# Antibody substitutions against a Microvirga DUF6894 domain-containing protein

Target sequence: MPRYFFDTHDGTRFTRDDKGKELKDLEAAKAEAKKALPDIVKDEVSDGDRRAFVVIVKDEAVRPILRVTLSLNVETLSQGSTEAAR

Starting antibody Fv, numbered sequentially along each chain: VH: QVQLVQSGAEVKKPGASVKVSCETSGYNSRKYSISWVRQAPGHGLEWMGWILPYFDTTNYAQKLQGRVTMTTDTSTSTAYMELRSLRSDDTAVYYCARGPVFSQPLAYWGQGTLVTVSS VL: DIQMTQSPSSVSASVGDRVTITCRASQGISNYLAWFQHKPGKAPKLLIYAASSLQSGVPSRFSGSGSGTDFTLTISSLQPEDFATYYCQQYYSNPFTFGQGTRLEIK

This is the structural model for those sequences.
């Protein structure tokens, strides 16, 4: 089975995956990242109105092949809905 | 409540291997990393490596490359650290600690496991 | 690897003293810096994270400051239970290295 690597970062802090995980194919690697990221972030997000959490999937050649991003953005709306539509 | 409970003290001879366990509870063990940190007598804390169970991600301190293996068993919520080809300077207290993937540092620690390497 | 250098290596102080310990990173680590207290026979205890955020349950006499490469831990009025070894740790990038430690001793 092909081996895939899952690097994580939040825009500044970066953690390289040096071991990787054997998965059936690219679709399995994508599914793994899409499932894991919300699960991990759910318990780690505490503060801030703008947060981004990223998993980079790399192939056996250590080449980035997917970027999976989960973002939280909070926007304060002061008056009526017309300002929010901008 | 988060708990990390480690296996008991061990006495080993040079050239042997040791495998320390860290049983976790009170949280979803797949979503957090486990770091392994040791302290030799008279020395400071030394970060050994890290594992994230969700992706089976590992990263080891360069000086331990080739001698250390970190694994997890998600069905028992247990992390393992195996150190091979033991030397006398591997005598230390070994700790597991839960770490964040993104935001917070090592807030939760196991009680420590003394490994003594002597002939 | 990012090296973390603590100063001083040891401090002799009395109860009630103000103590300052510094930590310098070999490259920029933003605010990804933690301080730990370690007593013999016990696990390390997290005091400060994100350079200046006080961990829950830690007395307010502990404070941290700094960003980038230079960081400081301050104990404003030393108590008997504060005699221990203190470590900084960067968690900016793997490997997550510790400083060499600062031993705080009774004068």
């Amino acid at each position: 089975m092909p081996r895939y690597f899952f690097d994580t970062h939040d825009g500044t802090r970066f953690t390289r995956d040096d071991k990787g995980k054997e998965l059936k194919d690219l679709e399995a690697a994508k599914a793994e990242a899409k499932k894991a990221l919300p699960d991990i972030v759910k318990d780690e997000v505490s503060d801030g109105d703008r947060r981004a959490f990223v998993v980079i999937v790399k192939d056996e050649a250590v080449r980035p092949i997917l970027r999976v991003t989960l973002s939280l953005n909070v926007e304060t709306l002061s008056q009526g809905s017309t300002e929010a539509a901008r | 409540q988060v708990q990390l409970v480690q296996s008991g003290a061990e006495v080993k001879k040079p050239g042997a291997s040791v495998k320390v366990s860290c049983e976790t509870s009170g949280y979803n063990s797949r979503k957090y990393s486990i770091s392994w940190v040791r302290q030799a007598p008279g020395h400071g804390l030394e970060w050994m490596g890290w594992i994230l169970p969700y992706f089976d991600t590992t990263n080891y301190a360069q000086k331990l490359q080739g001698r250390v293996t970190m694994t997890t068993d998600t069905s028992t919520s247990t992390a393992y650290m195996e150190l091979r080809s033991l030397r006398s300077d591997d005598t230390a207290v070994y700790y597991c600690a839960r770490g964040p993937v993104f935001s917070q540092p090592l807030a939760y620690w196991g009680q420590g496991t003394l490994v003594t390497v002597s002939s | 690897d990012i090296q973390m250098t603590q100063s001083p290596s040891s401090v002799s102080a009395s109860v009630g003293d103000r103590v300052t310990i510094t930590c310098r990173a070999s490259q920029g680590i933003s605010n990804y810096l933690a301080w730990f207290q370690h007593k013999p026979g016990k696990a390390p205890k997290l005091l400060i994270y994100a350079a200046s955020s006080l961990q829950s349950g830690v007395p307010s006499r502990f404070s941290g400051s700094g960003s980038g490469t230079d960081f400081t831990l301050t104990i404003s009025s030393l108590q008997p239970e504060d005699f221990a070894t203190y470590y900084c740790q960067q968690y900016y990038s793997n490997p997550f290295t510790f400083g060499q430690g600062t031993r705080l001793e009774i004068k």

All structures and outcomes here are computed predictions, not measurements of binding.

## Step 1

Problem: VH Pro100 in CDR-H3 grazes target Arg13 and Glu44. VL Tyr92 in CDR-L3 rests against target Thr12 and Arg13, hydrogen-bonding to the Thr12 backbone. What do VH Pro100→Arg and VL Tyr92→Leu do?

Solution: Predicted affinity increases, and this becomes the current lead. Arg100 reaches target Glu44 and hydrogen-bonds to the Asp43 backbone. Leu92 keeps the packing, trading its predecessor's bond for a backbone bond with target Phe14. Arginine plausibly suits the acidic loop, though either substitution could be responsible.

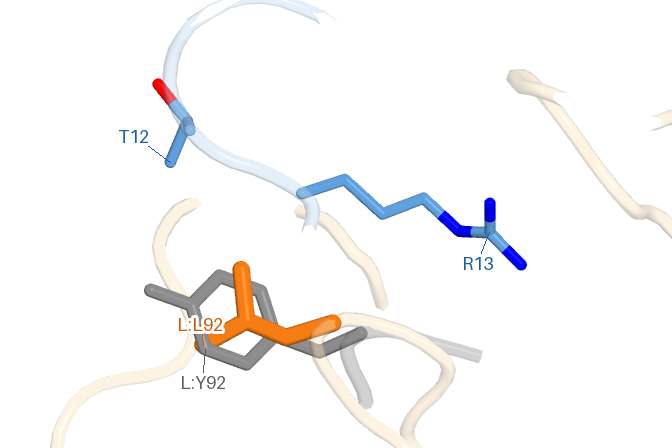
VL Tyr92→Leu, with the old side chain gray, the new one orange and target Thr12 and Arg13 blue. Each close-up shows one of several predicted models, with close polar atoms joined by dashes; the text counts only contacts that most of the models share.

## Step 2

Problem: VH Arg100 contacts target Asp43 and Glu44, while VH Phe102 nestles among target Thr8, His9, Leu37, Ile40, Val41, Glu44 and Phe53. How do Arg100→Ser and Phe102→Ile fare?

Solution: The pair is predicted to be very harmful and is dropped. No reliable pose emerges. Serine probably cannot reach the acidic loop, and branched isoleucine may fit poorly where a flat ring sat.

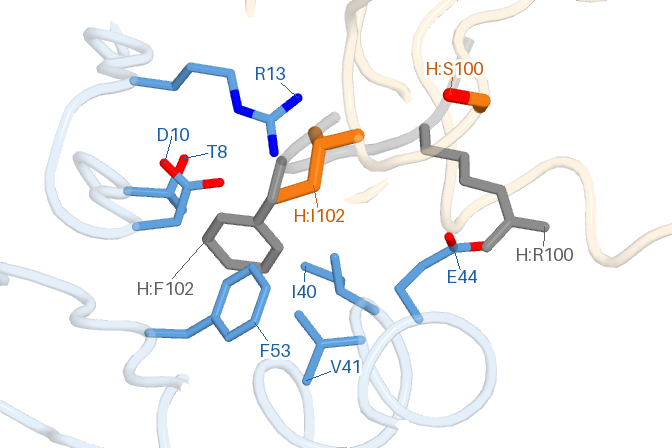
VH Arg100→Ser and Phe102→Ile near target Thr8, Ile40, Glu44 and Phe53.

## Step 3

Problem: VL Tyr91 lies against target Arg13 and bonds to it through its backbone. VL Leu92 touches target Thr12, Arg13 and Phe14. What follows from Tyr91→Trp and Leu92→Gln?

Solution: The change is predicted to be harmless but no improvement, so the current lead stays. Trp91 preserves the Arg13 contacts. Gln92 loses packing but bonds to the target's Thr12 and Phe14 backbone. Backbone bonding may explain this tolerance.

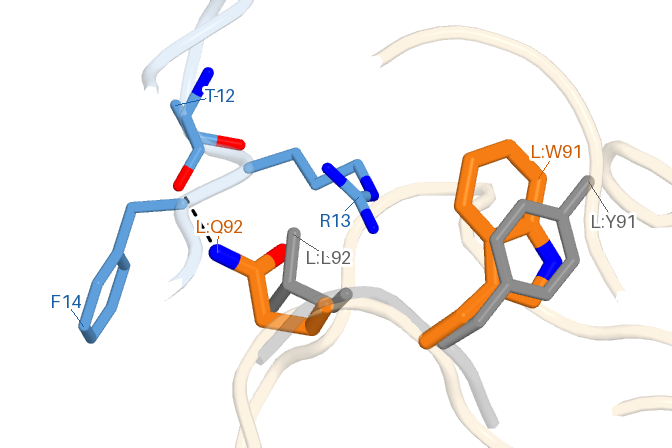
VL Tyr91→Trp and Leu92→Gln beside target Thr12, Arg13 and Phe14.

## Step 4

Problem: VH Val101 presses on target Thr8 and Ile40. VL Tyr32 in CDR-L1 hydrogen-bonds to target Asp10 and leans on Thr12 and Arg13. What about VH Val101→Ser with VL Tyr32→Gln?

Solution: A much weaker binder is expected, and neither is kept. The model cannot place the antibody with confidence. Both replacements give up nonpolar surface, which probably loosens the packing.

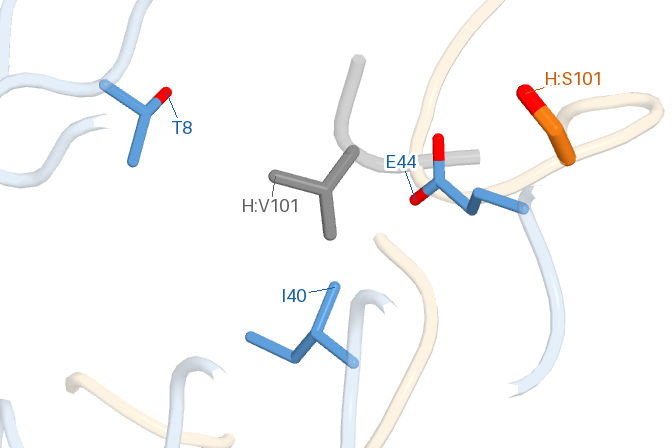
VH Val101→Ser overlaid on the earlier pose, with target Thr8, Ile40 and Glu44.

## Step 5

Problem: VH Phe102 fills a pocket between the target's strands and helix, and VL Tyr91 flanks target Arg13. How does the complex respond to VH Phe102→Leu and VL Tyr91→His?

Solution: They are predicted to destabilize it severely and are discarded. The binding pose becomes uncertain. Leucine may underfill the pocket, while histidine offers Arg13 a smaller ring than tyrosine or tryptophan does.

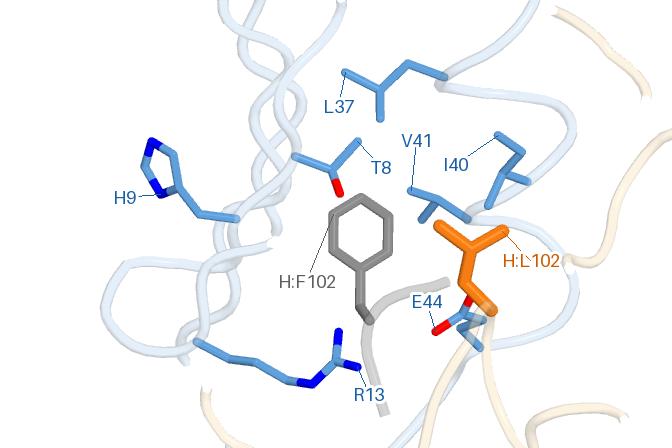
VH Phe102→Leu superimposed on the earlier pose, among target Thr8, His9, Leu37 and Ile40.

## Step 6

Problem: In CDR-H2, VH Phe55 contacts target Phe6, Glu32, Ala33, Ala36 and Val55. VH Thr58 touches target Lys19 and shares a backbone bond with Asp18. What is the effect of Phe55→Glu and Thr58→Asn?

Solution: Predicted affinity decreases sharply, leaving the current lead in place. No dependable arrangement is found. Putting a charge into a largely nonpolar patch is a likely cost, although Asn58 may contribute.

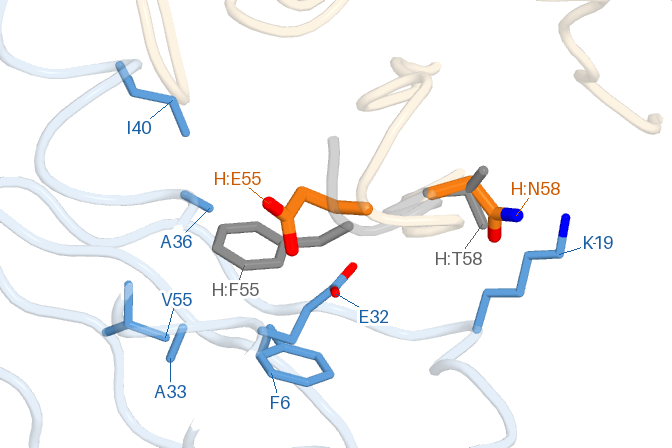
VH Phe55→Glu and Thr58→Asn laid onto the earlier pose, near target Phe6, Lys19, Glu32 and Ala36.

## Step 7

Problem: VH Asp56 forms a salt bridge with target Lys19, which VH Thr58 also touches. What happens with Asp56→Glu and Thr58→Ile?

Solution: These are expected to hurt badly and are set aside. The modelled pose is unreliable. Since the charge is preserved, side-chain length or loop shape may matter here.

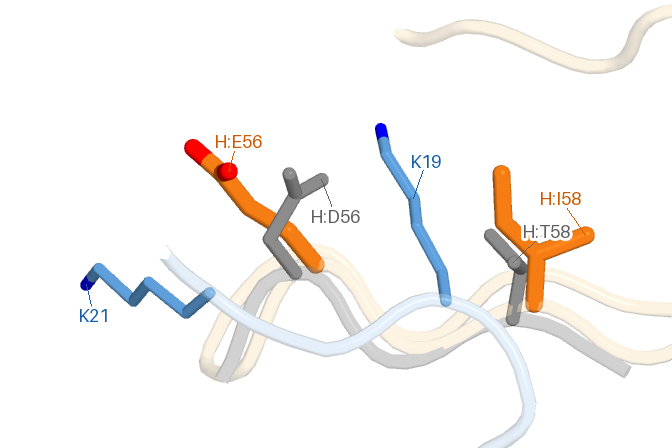
VH Asp56→Glu and Thr58→Ile near target Lys19 and Lys21.

## Step 8

Problem: VH Tyr32 in CDR-H1 only brushes target Asp43, whereas VL Tyr32 hydrogen-bonds to target Asp10 and covers Thr12 and Arg13. How does Tyr32→Phe in both chains turn out?

Solution: Removing both hydroxyls is predicted to be highly harmful, so the tyrosines stay. No convincing complex results. Phenylalanine cannot make the Asp10 bond, a plausible cause, though the chains are not tested separately.

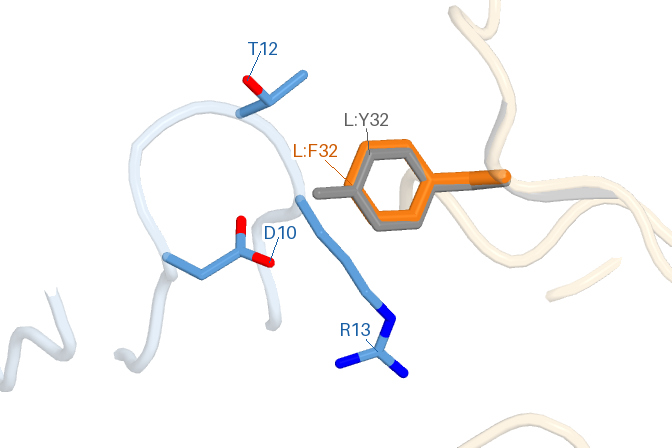
VL Tyr32→Phe placed on the earlier pose, beside target Asp10, Thr12 and Arg13.

## Step 9

Problem: VH Lys31 pairs with target Asp39 and Asp43, and VH Val101 touches target Thr8 and Ile40. VL Asn94 contacts target Thr15 and the Arg16 backbone, while VL Pro95 has no steady partner. What comes of VH Lys31→Arg and Val101→Tyr with VL Asn94→Asp and Pro95→Ser?

Solution: The set is expected to help and is carried forward. Arg31 keeps the Asp39 salt bridge, loses the one to Asp43 and spreads across target Ile40 and Lys42. Tyr101 retains the packing and hydrogen-bonds to Thr8. Asp94 and Ser95 make little contact, while VH Arg100 gains a salt bridge to target Asp47. The larger VH side chains may fit more fully, but no substitution is isolated.

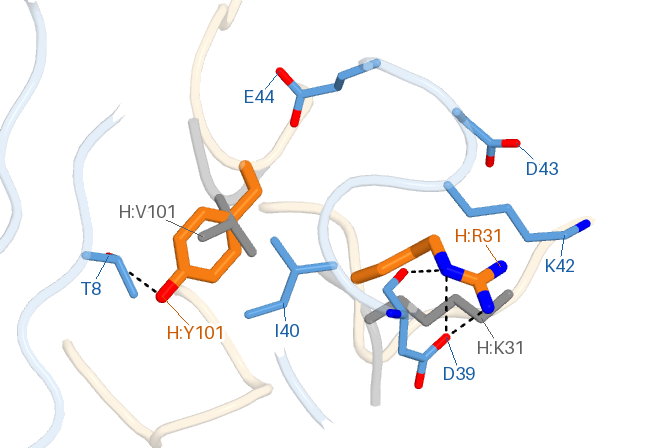
VH Lys31→Arg and Val101→Tyr with target Thr8, Asp39, Ile40 and Lys42.

## Step 10

Problem: VH Gln104 in CDR-H3 rests on target Arg13. What does Gln104→Arg do?

Solution: It is predicted to stabilize the complex, giving a new current lead. Arg104 still lies against Arg13 and adds a hydrogen bond to target Thr15. That bond and the packing apparently outweigh the repulsion between like charges.

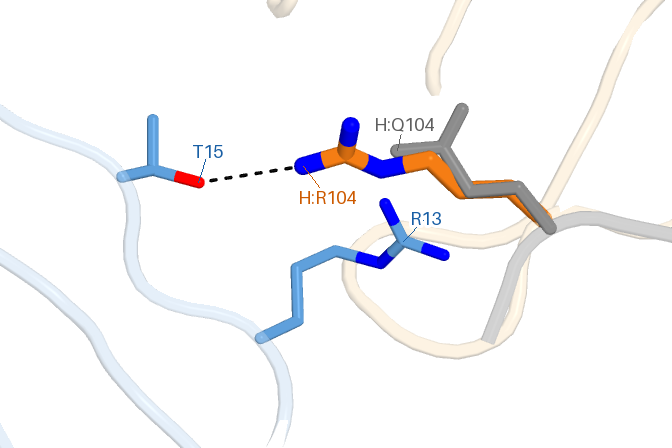
VH Gln104→Arg beside target Arg13 and Thr15.

## Step 11

Problem: VH Phe55 now sits against target Phe6 and Thr8, and VH Arg104 engages target Arg13 and Thr15. How do Phe55→Lys and Arg104→Lys compare?

Solution: The variant is expected to be a far weaker binder and is not retained. Its placement is uncertain. As with glutamate, a charge at position 55 probably suits the nonpolar patch poorly. Lysine may also fail to reproduce the contacts of Arg104.

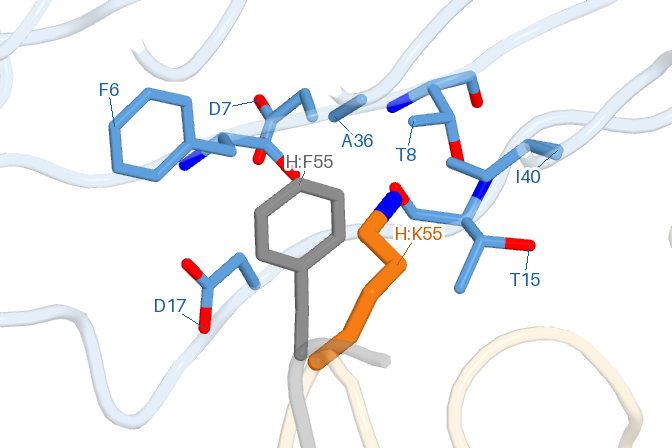
VH Phe55→Lys overlaid on the earlier pose, near target Phe6, Thr8, Ala36 and Ile40.

## Step 12

Problem: VH Phe102 occupies its pocket, and VL Leu92 makes a backbone bond to target Arg13. What results from VH Phe102→Leu with VL Leu92→Asn?

Solution: Predicted affinity decreases greatly, and the current lead stands. Leu102 still touches target Thr8, His9 and Phe53 but loses packing with Asp10, Ile40, Val41 and Glu44. Asn92 hardly reaches Arg13. An underfilled pocket would fit both Leu102 variants, although each carries a second substitution.

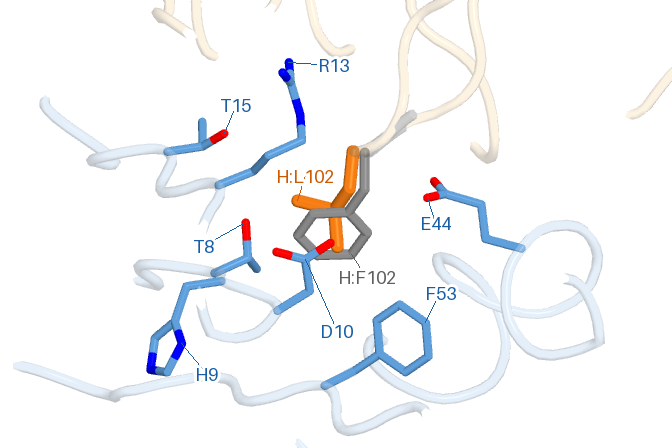
VH Phe102→Leu among target Thr8, His9, Glu44 and Phe53.

## Step 13

Problem: VH Arg31 spans target Asp39, Ile40 and Lys42, with salt bridges to Asp39 and Asp43 in the current lead. VH Leu52 touches target Thr15. What do Arg31→Gly and Leu52→Ile bring?

Solution: They are expected to hurt considerably and are left behind. Ile52 maintains the Thr15 contact, but Gly31 only skims the helix. Losing arginine's charge and reach is the likelier explanation.

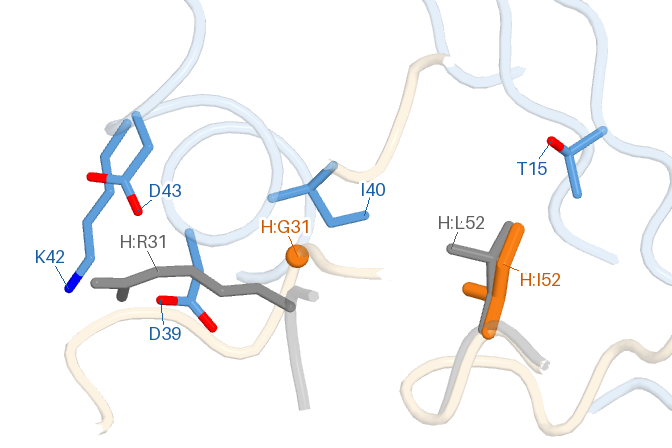
VH Arg31→Gly and Leu52→Ile with target Thr15, Asp39, Ile40 and Asp43.

## Step 14

Problem: VH Tyr101 contacts target Thr8 and Ile40 and bonds through its backbone to Glu44. VL Asp94 now forms a salt bridge with target Arg13. How do VH Tyr101→Pro and VL Asp94→Asn fare?

Solution: The pair is predicted to destabilize the complex markedly and is dropped. Pro101 makes only glancing contact, and neutral Asn94 loses the salt bridge. Asparagine served in earlier leads, so suspicion falls on proline, which lacks a backbone NH to donate.

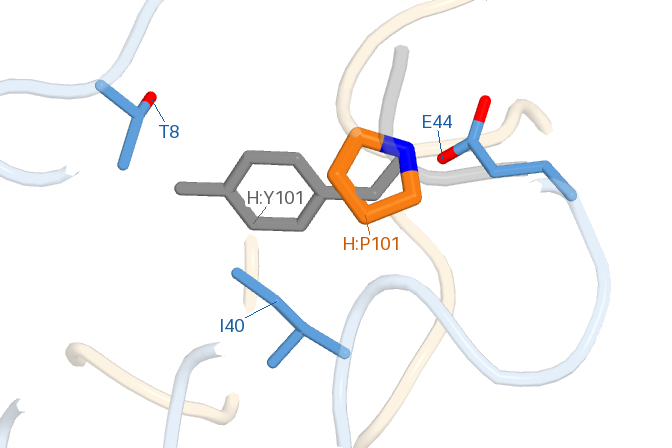
VH Tyr101→Pro near target Thr8, Ile40 and Glu44.

## Step 15

Problem: VH Arg30 lies near the like-charged target Lys21, and VH Tyr32 now packs against and hydrogen-bonds to target Asp43. What is the effect of Arg30→Asn and Tyr32→Arg?

Solution: A steep decrease in affinity is predicted, so neither is adopted. No trustworthy pose is obtained. Arginine might seem to suit Asp43, but the tyrosine ring may matter more. The contacts do not settle the cause.

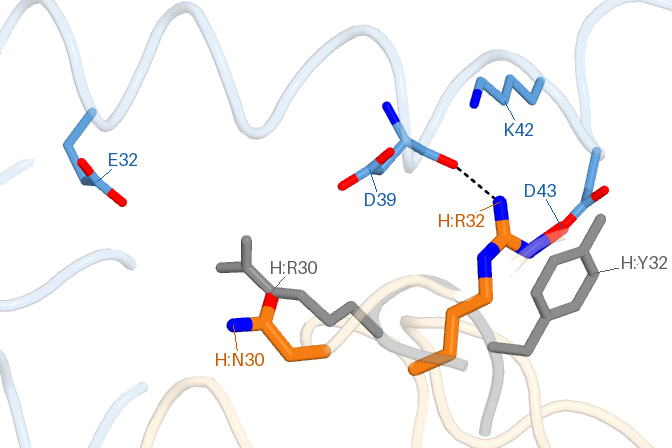
VH Arg30→Asn and Tyr32→Arg near target Glu32, Asp39, Lys42 and Asp43.

## Step 16

Problem: VH Tyr54 lies along the target helix at Ala36, Asp39 and Ile40. What does Tyr54→His do?

Solution: It is predicted to be harmful, and tyrosine stays. His54 keeps those contacts and hydrogen-bonds to Asp39. However, VH Asp56 loses its salt bridge to target Lys19, and VH Tyr101 its bond to target Thr8. The smaller ring may shift how the loops sit.

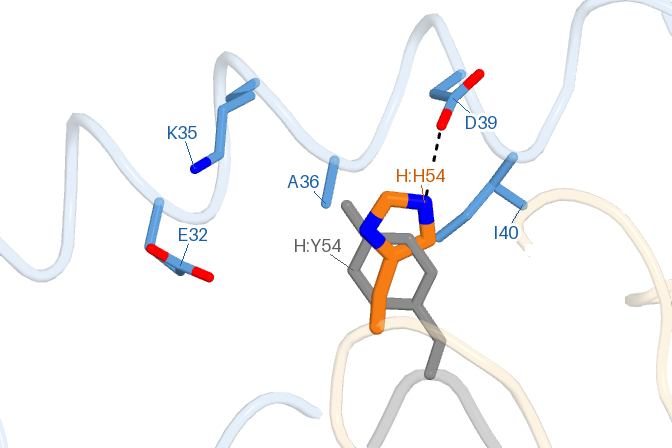
VH Tyr54→His against target Ala36, Asp39 and Ile40.

## Step 17

Problem: In CDR-H1, VH Asn28 scarcely touches target Asp39, and VH Ser33 has no lasting target contact. What follows from Asn28→Ser and Ser33→Leu?

Solution: These are predicted to be helpful, and both are kept. Neither new residue steadily contacts the target, but VH Phe55 gains packing on target Ala36 and VH Phe102 on target Arg13. The effect may be indirect, since the substituted residues' contacts do not explain it.

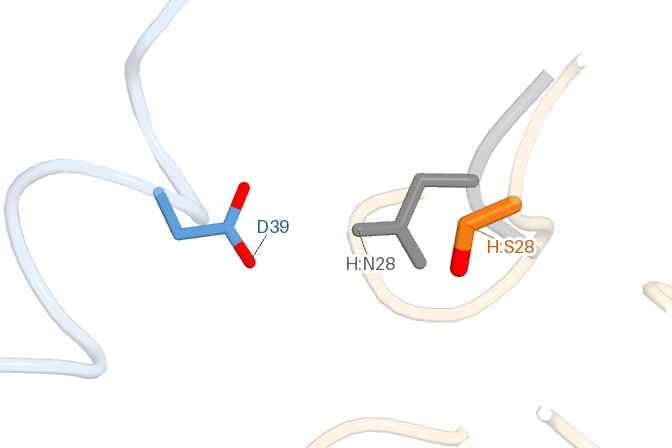
VH Asn28→Ser near target Asp39.

## The resulting design

The best design combines steps 1, 9, 10 and 17. It has a confidently modelled interface and is expected to be a much stronger binder than the starting antibody.

Final sequence: VH: QVQLVQSGAEVKKPGASVKVSCETSGYSSRRYLISWVRQAPGHGLEWMGWILPYFDTTNYAQKLQGRVTMTTDTSTSTAYMELRSLRSDDTAVYYCARGRYFSRPLAYWGQGTLVTVSS VL: DIQMTQSPSSVSASVGDRVTITCRASQGISNYLAWFQHKPGKAPKLLIYAASSLQSGVPSRFSGSGSGTDFTLTISSLQPEDFATYYCQQYLSDSFTFGQGTRLEIK

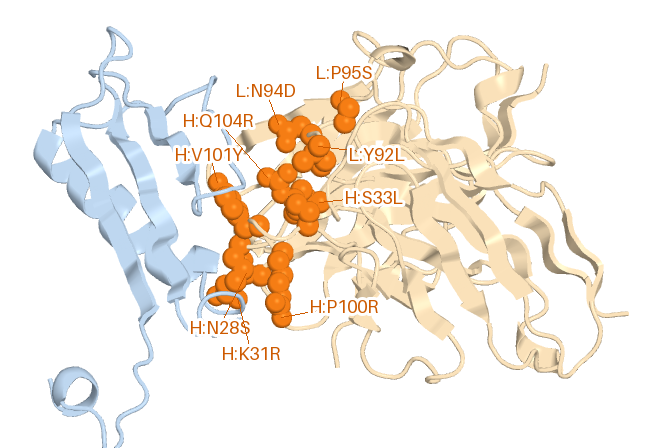
The final complex, with the target pale blue, the antibody pale orange and side chains differing from the start as orange spheres.

## What this target wants

The predictions favor an aromatic core. VH Phe102 fills the pocket around target Thr8, His9, Ile40, Val41 and Phe53. Beside it, VH Tyr101 supplies packing and a hydrogen bond, while the CDR-H3 backbone holds target Glu44. VH Tyr54 covers the helix, and VH Phe55 the patch around target Phe6 and Ala36.

Around this core, they favor long, positive side chains at VH 31 and 100, facing target Asp39, Asp43 and Asp47. VH Asp56 complements target Lys19, and VH Arg104 reaches target Thr15. Tyrosine is favored at position 32 of both chains, while VL 91 and 92, which bond through the backbone, allow some variation.

The predictions argue against smaller side chains at VH 31, 54 or 102, a charge at VH 55, serine or proline at VH 101, and the paired changes at VH 56 and 58. Most of these warnings come from combined substitutions, so individual blame remains an inference.